# Substitutions in a minibinder against a bacterial thioesterase domain-containing protein

The binder covered a surface formed by an exposed β-strand, an adjacent helix and nearby loops of a bacterial thioesterase domain-containing protein.

Target sequence: MSTDTPQTSHLSATAVTELIDASFPQIHASGRVMEIESVGHDIARVRMRLSEHNTRHGGTISGPAMFTVADFSIYVALIGRLGSAAIPSVTSNLNITFLTRPPARDVIAEARLVRVGRRLAYAEVALYSEGSSELIAHATGTYALVSSAPKA

Starting minibinder: MYYYKVELFDKKGKLLYKFKGFAENPFEFFKELEEDYEKYKKKYDPIIKMNKYSKDLVDEKGLN

Predicted complex (target, then binder):
């Protein structure tokens, strides 16, 4: 759902998708697995579609795949909030807790920017399986915002 | 390249398994621990925490 209200500005999901695709043209070499569904001022919703790459032989979504979509969803939120200036942002740290077994279904990651400062952003991600409101994982992370501040 | 750590805890909060090391991405990291991870996951249904840390990238770029 778009949160396109007059009191805050942010890039649309389409605009963020276009920026990311332009900046990382190899990101979809194996197909578009991660879709940006919505972007708000401090929030982003990303769908990671079920695929062979992200599924374990036991029919569950792999831990590494869930880690990846959590990391990506914060990046999406940052680009939504800050525009192309956020493209060089990097993960300083990311912690994920896997709470329940993730069935072989799409994963929904909802990232929320808790604080965006000058040099760092702090965010959290709630992860859900498609069709369920039960958390399958929760993440927190800090991202380094690359500054264009003058070198002394 | 990032530093990764994974920790598995039982329902009482006891640490059952820990593994850490450098890797290019979480998939490469997980290859080293996959057999143990699956065994503990199946047997204990643990709480699992995984961490990623950048090296000094923040200091290299974020202050200047």
């Amino acid at each position: 759902m778009s949160t396109d209200t007059p009191q805050t500005s942010h890039l649309s999901a389409t605009a963020v998708t276009e920026l990311i695709d332009a900046s990382f043209p190899q990101i979809h070499a194996s197909g578009r697995v991660m879709e940006i569904e919505s972007v708000g001022h401090d929030i982003a919703r990303v769908r990671m579609r079920l695929s062979e790459h992200n599924t374990r032989h036991g029919g569950t979504i792999s831990g590494p795949a869930m880690f990846t979509v959590a990391d990506f969803s914060i990046y999406v939120a940052l680009i939504g909030r800050l525009g192309s200036a956020a493209i060089p942002s990097v993960t300083s740290n990311l912690n994920i807790t896997f709470l329940t077994r993730p069935p072989a279904r799409d994963v929904i990651a909802e990232a929320r920017l808790v604080r965006v400062g000058r040099r760092l952003a702090y965010a959290e991600v709630a992860l859900y399986s498609e069709g369920s409101s039960e958390l399958i994982a929760h993440a927190t992370g800090t991202y380094a915002l690359v500054s264009s501040a003058p070198k002394a | 390249m990032y530093y990764y750590k994974v920790e598995l805890f039982d329902k009482k909060g006891k640490l059952l398994y820990k593994f850490k090391g450098f890797a290019e991405n979480p998939f490469e990291f997980f290859k080293e621990l996959e057999e143990d991870y699956e065994k503990y996951k199946k047997k204990y249904d643990p709480i699992i925490k995984m961490n990623k840390y950048s090296k000094d990238l923040v200091d290299e770029k974020g202050l200047n």

The binder's third strand paired with target residues Ser92 to Phe98, and its first helix lay against target Pro64, Ala65 and Phe67. All structures and effects described here were computational predictions, evaluated at the interface, and none was measured. Each variant carried substitutions in the binder and was compared with the parent sequence, the best design up to that point.

## 1. p.Asn51Ser, p.Lys52Arg and p.Asn64Gln

This variant was predicted to leave binding essentially unchanged. On the binder's pairing strand, Ser51 kept the hydrogen bond to target Asn95 but lost the packing. Arg52, positively charged like lysine, preserved the salt bridge to target Asp71 and exchanged packing on Thr91 for a hydrogen bond. Loop position 64 had no stable contact with either side chain.

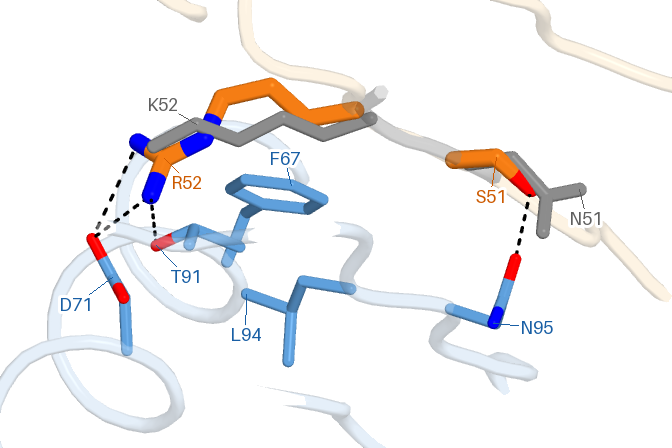
Binder p.Lys52Arg and p.Asn51Ser near target Phe67, Asp71, Thr91 and Asn95, with old side chains gray, new ones orange and target residues blue. Only one of the repeated predictions is pictured each time, with dashes for its possible hydrogen bonds; the text goes by what most predictions agree on, which may be fewer bonds.

## 2. p.Leu63Glu

The modelled interface neither improved nor deteriorated. Neither leucine nor glutamate engaged the target steadily from this binder loop, which probably explains why the added charge was tolerated.

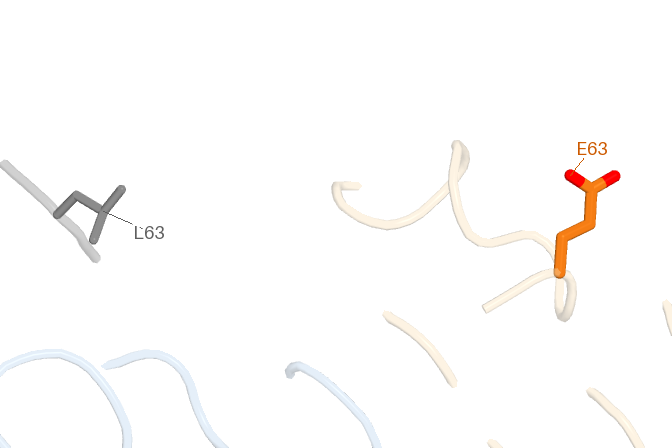
The p.Leu63Glu site, with the old binder laid onto the new pose and no target residue close enough to draw.

## 3. p.Glu34Arg, p.Glu38His and p.Val58Ser

These substitutions scored level with the parent sequence. Both binder glutamates had formed salt bridges with target Arg56. Arg34 made no lasting contact, whereas His38 packed on Arg56 and hydrogen-bonded to it, and Ser58 lost a marginal contact with target Ser92. The two salt bridges thus appeared replaceable.

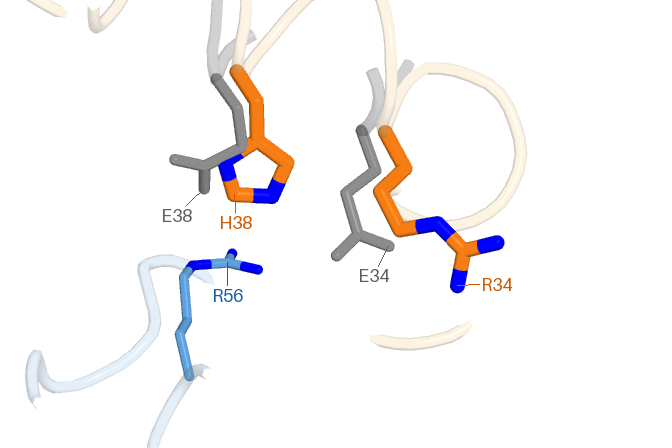
Binder p.Glu38His and p.Glu34Arg shown with target Arg56.

## 4. p.Met50Leu and p.Asn51Val

The pair was predicted to weaken binding. In the parent sequence, Met50 packed on target Phe67 and Asn51 hydrogen-bonded to target Asn95. The variant could not be placed reliably on the target, so its contacts were unknown. Branching at position 50 or loss of the polar group at 51 might have contributed.

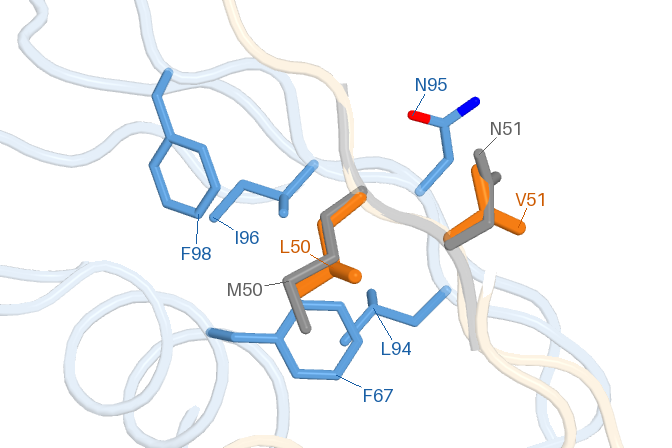
Binder p.Met50Leu and p.Asn51Val with target Phe67, Asn95, Ile96 and Phe98.

## 5. p.Lys41Arg, p.Lys42Met and p.Lys52Met

With these three substitutions the modelled interface improved, and the variant became the parent sequence. Met52 gave up the salt bridge to target Asp71 but retained packing on Phe67 and Thr91 and the backbone bond to Leu94. Binder Met50 gained packing on target Ile96. In the second helix, Met42 grazed target Arg101, while Arg41 placed a like charge near it.

Methionine offers lysine's flexible reach without a charge to desolvate, which may have suited the surface beside target Phe67, although its contribution was not isolated.

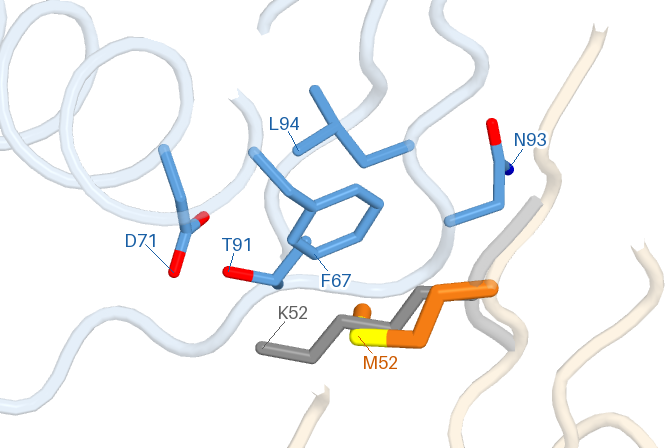
Binder p.Lys52Met among target Phe67, Asp71, Thr91, Asn93 and Leu94.

## 6. p.Met42His and p.Met50Ile

This variant was inferior by the score. His42 lost the faint contact with target Arg101, while Ile50 packed on the same target residues as methionine: Phe67, Ile96 and Phe98. These contacts explained little, though rigid, β-branched isoleucine may have fitted that hydrophobic patch less closely.

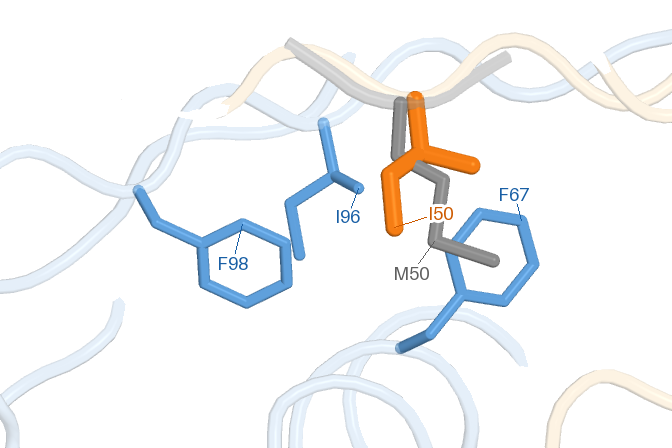
Binder p.Met50Ile with target Phe67, Ile96 and Phe98.

## 7. p.Tyr4Leu and p.Ile48His

Together these were expected to reduce affinity. In the binder's first strand, Leu4 lacked the tyrosine's contact with target Phe67. His48 kept the backbone bond to target Phe98 but packed on Thr97 instead. The binder shifted, and its Pro26 and Phe27 left target Pro64. New contacts, including binder Tyr2 on target Val90, apparently did not compensate for the lost hydrophobic packing.

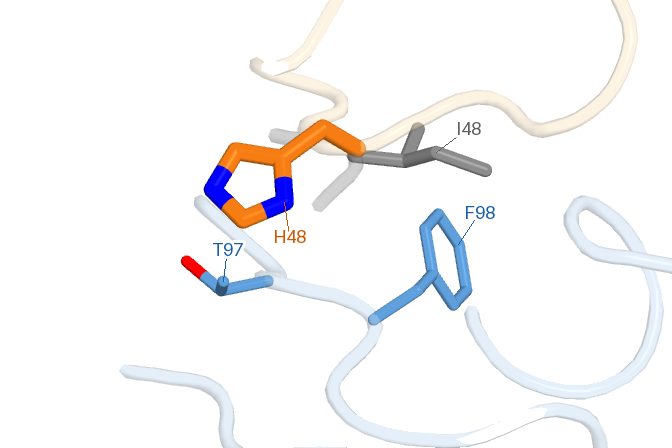
Binder p.Ile48His beside target Thr97 and Phe98.

## 8. p.Asn51Ser and p.Ser54Asn

The combination was predicted to strengthen binding and was carried forward. Just beyond the pairing strand, Asn54 preserved serine's backbone bond and packing with target Ser92, and binder Leu57 gained packing on target Val90. Ser51 only brushed target Leu94 and Asn95, losing the hydrogen bond to the latter. Asparagine may have settled the adjoining loop, but the two substitutions were not tested separately.

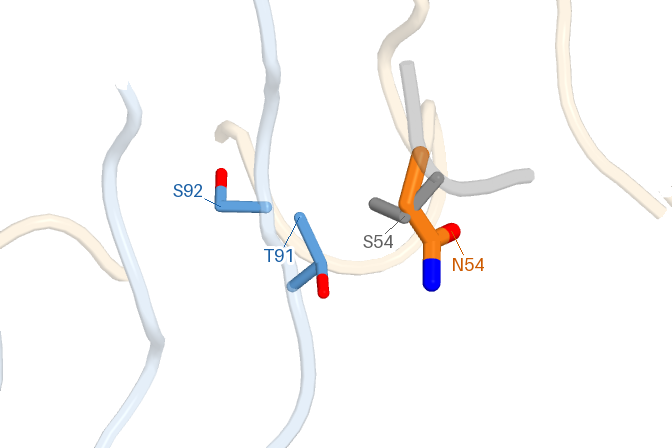
Binder p.Ser54Asn beside target Thr91 and Ser92.

## 9. p.Met42Tyr and p.Leu63Tyr

Expected affinity remained about the same. In the current parent sequence, Met42 made a backbone hydrogen bond with target Arg101 and Leu63 packed on target Leu120. Tyr42 scarcely reached Arg101, and Tyr63 had no persistent contact. Binder Arg41 also lost its like-charge approach to Arg101, which may have offset these peripheral losses.

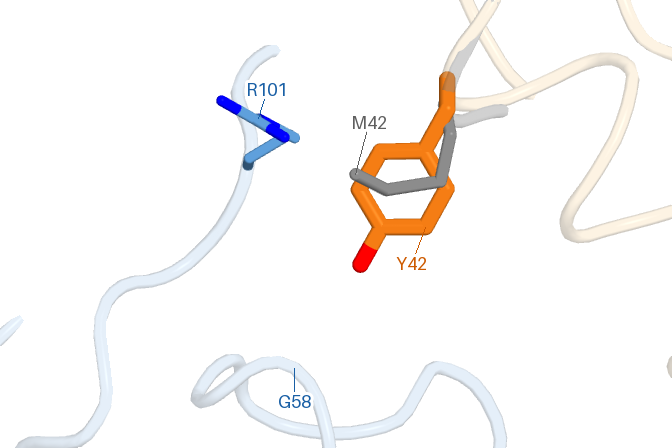
Binder p.Met42Tyr with target Gly58 and Arg101.

## 10. p.Ile48Phe, p.Ser51Thr and p.Glu60Asp

The modelled interface deteriorated in this variant. Phe48 retained the backbone bond and packing with target Phe98, Thr51 remained marginal, and loop position 60 stayed off the target. The losses lay nearby: binder Arg41 no longer hydrogen-bonded to target Thr60 and Arg101, and binder Ile47 left target Leu99. The larger ring at 48 may have disturbed this end of the interface.

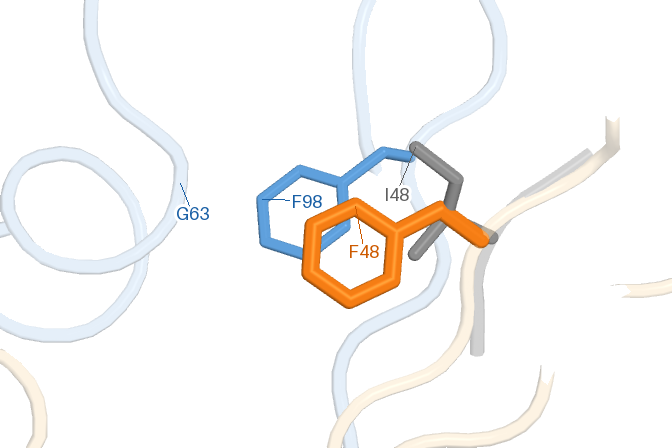
Binder p.Ile48Phe with target Gly63 and Phe98.

## 11. p.Arg41Trp, p.Ile47Met and p.Ile48Lys

Weaker binding was predicted for this set. Trp41 packed on target Arg101 but lacked arginine's hydrogen bonds, and Met47 traded packing on target Leu99 for a glancing contact with Phe98. Lys48 still paired with and packed on Phe98, bringing a charge to a hydrophobic site, while binder Met50 lost contact with that ring. Any of these changes could have been costly.

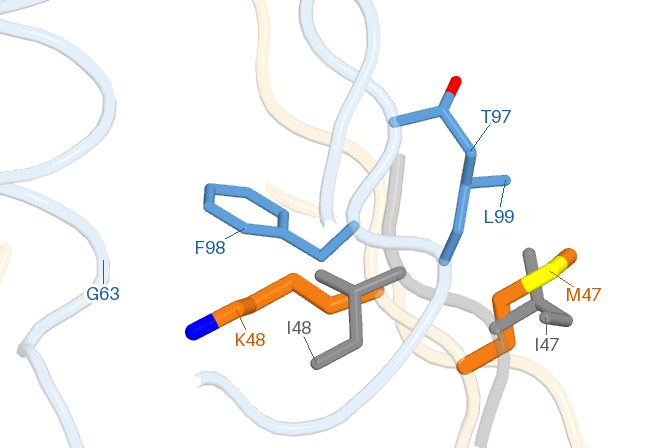
Binder p.Ile48Lys and p.Ile47Met with target Gly63, Thr97, Phe98 and Leu99.

## 12. p.Ile47Tyr and p.Ile48Val

By the score, this pair was inferior to the parent sequence. Tyr47 did not reproduce the packing on target Leu99, and binder Arg41 lost its hydrogen bond to target Thr60. Val48 kept both interactions with target Phe98 but, being one carbon shorter, probably buried less surface.

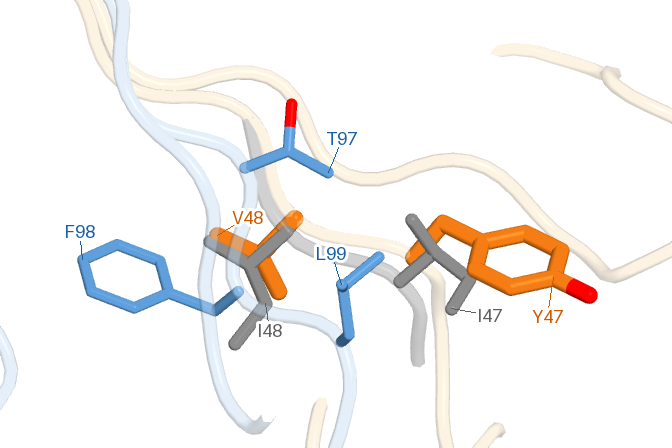
Binder p.Ile48Val and p.Ile47Tyr along target Thr97, Phe98 and Leu99.

## 13. p.Asp45Trp and p.Met52Ile

These substitutions were expected to reduce affinity sharply. Trp45, in the loop before the pairing strand, replaced a salt bridge to target Arg101 with packing on Thr100 and Arg101. Ile52 still contacted target Phe67 but no longer reached Thr91. The pose moved, separating binder Tyr4 and Pro26 from target Phe67. Either the missing charge pair or the shorter, branched side chain could have unseated the binder.

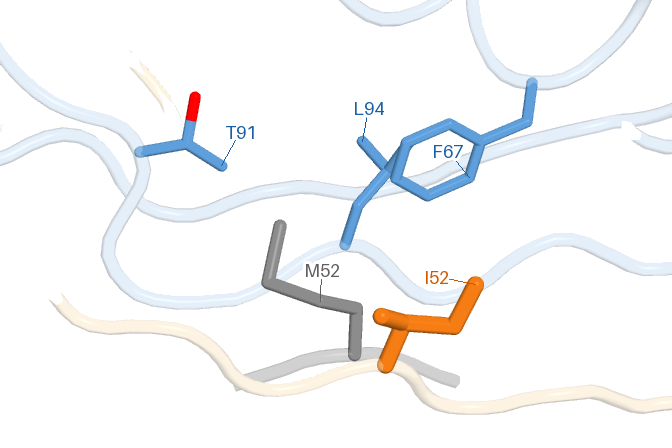
Binder p.Met52Ile with target Phe67, Thr91 and Leu94.

## 14. p.Phe27Ile and p.Lys61Val

Here the modelled interface deteriorated. Binder Phe27, in the first helix, had covered target Pro64 and Ala65, whereas Ile27 only skimmed Pro64. Val61 lost a tenuous loop contact with target Asn93. Removal of the ring seemed the likelier cause, since aromatic faces pack well against proline.

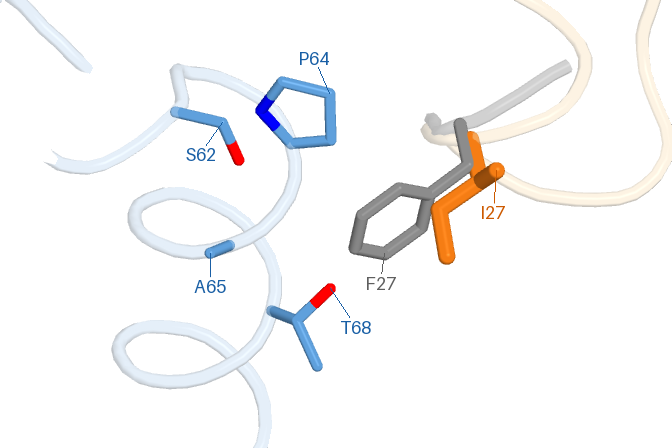
Binder p.Phe27Ile with target Ser62, Pro64, Ala65 and Thr68.

## 15. p.Pro26Phe, p.Met42Leu and p.Ile48Trp

The variant was far inferior by the score. Binder Pro26 had nestled against target Pro64 and Phe67, but Phe26 lay on Asp71. Trp48 packed on target Thr97 instead of Phe98, and Leu42 lost the bond to target Arg101. The binder shifted, breaking the original contacts of its Tyr4 and Phe27, which suggested that one or both new rings were too bulky.

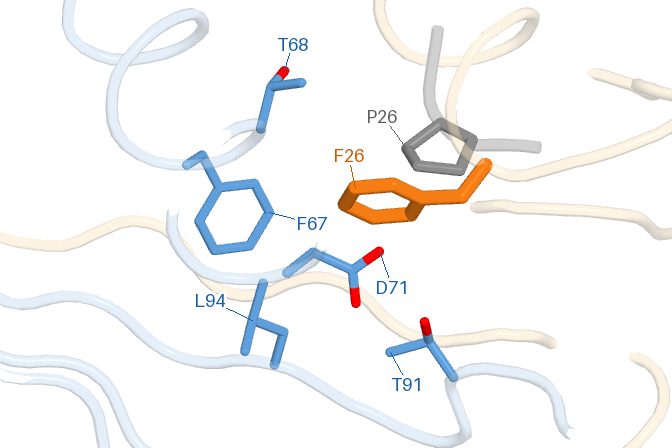
Binder p.Pro26Phe with target Phe67, Thr68, Asp71, Thr91 and Leu94, the old binder laid onto the new pose.

## 16. p.Leu63Glu

Repeated in the current parent sequence, this substitution had no appreciable effect on predicted binding. This time it removed packing on target Leu120, and glutamate found no partner, implying that the leucine contact contributed little.

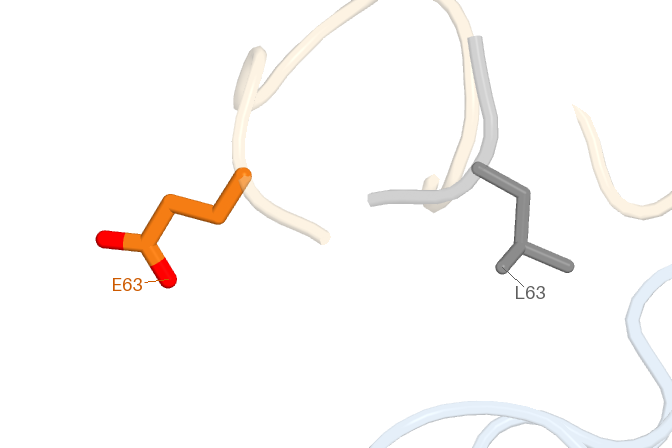
The p.Leu63Glu site after laying the old binder onto the new pose, with no target residue near enough to show.

## 17. p.Glu60Leu

This single substitution was expected to enhance affinity, and it was retained. Neither side chain contacted the target consistently from this loop, although binder Ser51 gained a hydrogen bond to target Asn95. The effect was presumably indirect, through loop conformation or net charge.

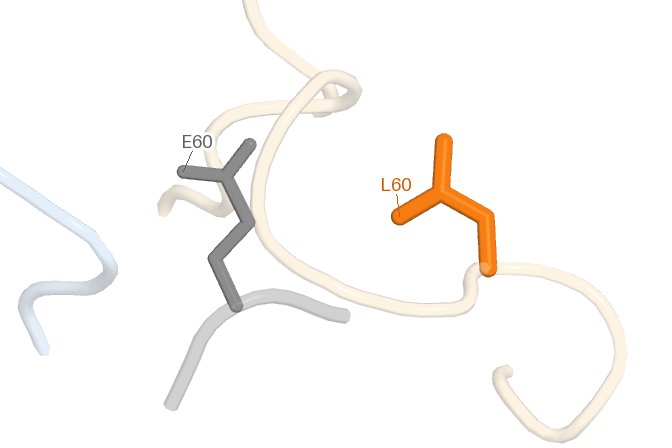
The p.Glu60Leu site, with the old binder superposed on the new pose and no target residue within drawing range.

## 18. p.Glu34Asp and p.Asn64Ile

The variant was superior by the score and replaced the parent sequence. The shorter Asp34 lost the salt bridge to target Arg56, and position 64 remained without a stable contact. The contacts did not account for the gain, but as in variant 3, the salt bridge from position 34 appeared dispensable.

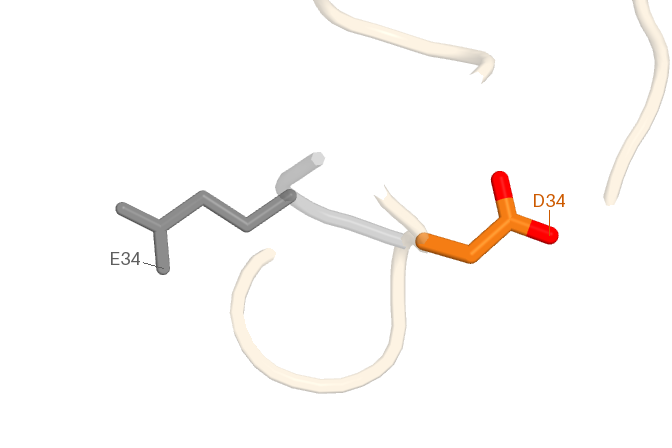
The p.Glu34Asp site, with the old binder laid onto the new pose and no target residue close enough to draw.

## Final design and preferences of the target

Variant 18 was the best design, far superior to the start by the score and with a confidently predicted interface. It combined p.Glu34Asp, p.Lys41Arg, p.Lys42Met, p.Asn51Ser, p.Lys52Met, p.Ser54Asn, p.Glu60Leu and p.Asn64Ile.

Final sequence: MYYYKVELFDKKGKLLYKFKGFAENPFEFFKELDEDYEKYRMKYDPIIKMSMYNKDLVDLKGLI

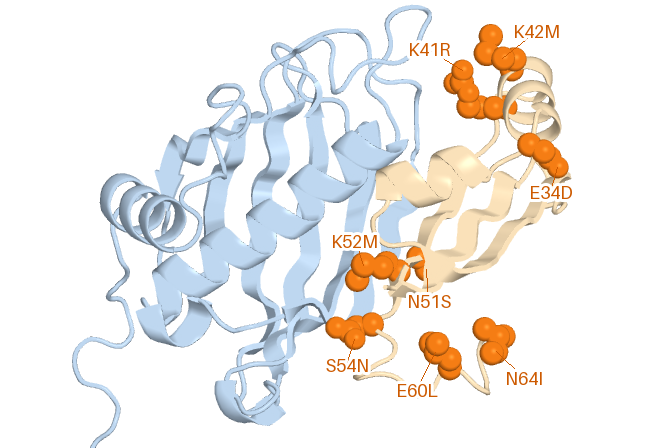
The final complex, with the target pale blue, the binder pale orange and side chains that differ from the start as orange spheres.

The predictions favored a binder strand whose residues 48, 50, 52 and 54 formed backbone bonds with target Phe98, Ile96, Leu94 and Ser92. The preferred side chains were isoleucine at 47 and 48, against target Leu99 and Phe98, and flexible methionine at 50 and 52, against Phe67. Small polar residues accompanied them, with binder Ser51 bonding to target Asn95 and Asn54 to the backbone of Thr91.

Over the target helix, the models favored binder Tyr4, a compact Pro26 and aromatic Phe27 and Phe30, which together covered target Gly63, Pro64, Ala65 and Phe67. At the rim, binder Asp45 and Glu38 paired with target Arg101 and Arg56, although the latter pair seemed replaceable, as did the salt bridge to target Asp71. Binder position 63 was tolerant, and leucine at 60 helped without direct contact.

Most substitutions were tested in groups, so individual assignments remained inferences. With that caveat, the predictions argued against replacing binder Ile47 or Ile48, introducing branched residues at 50 or 52, enlarging Pro26, exchanging Asp45 for a bulky neutral residue, or removing the rings at 4 and 27.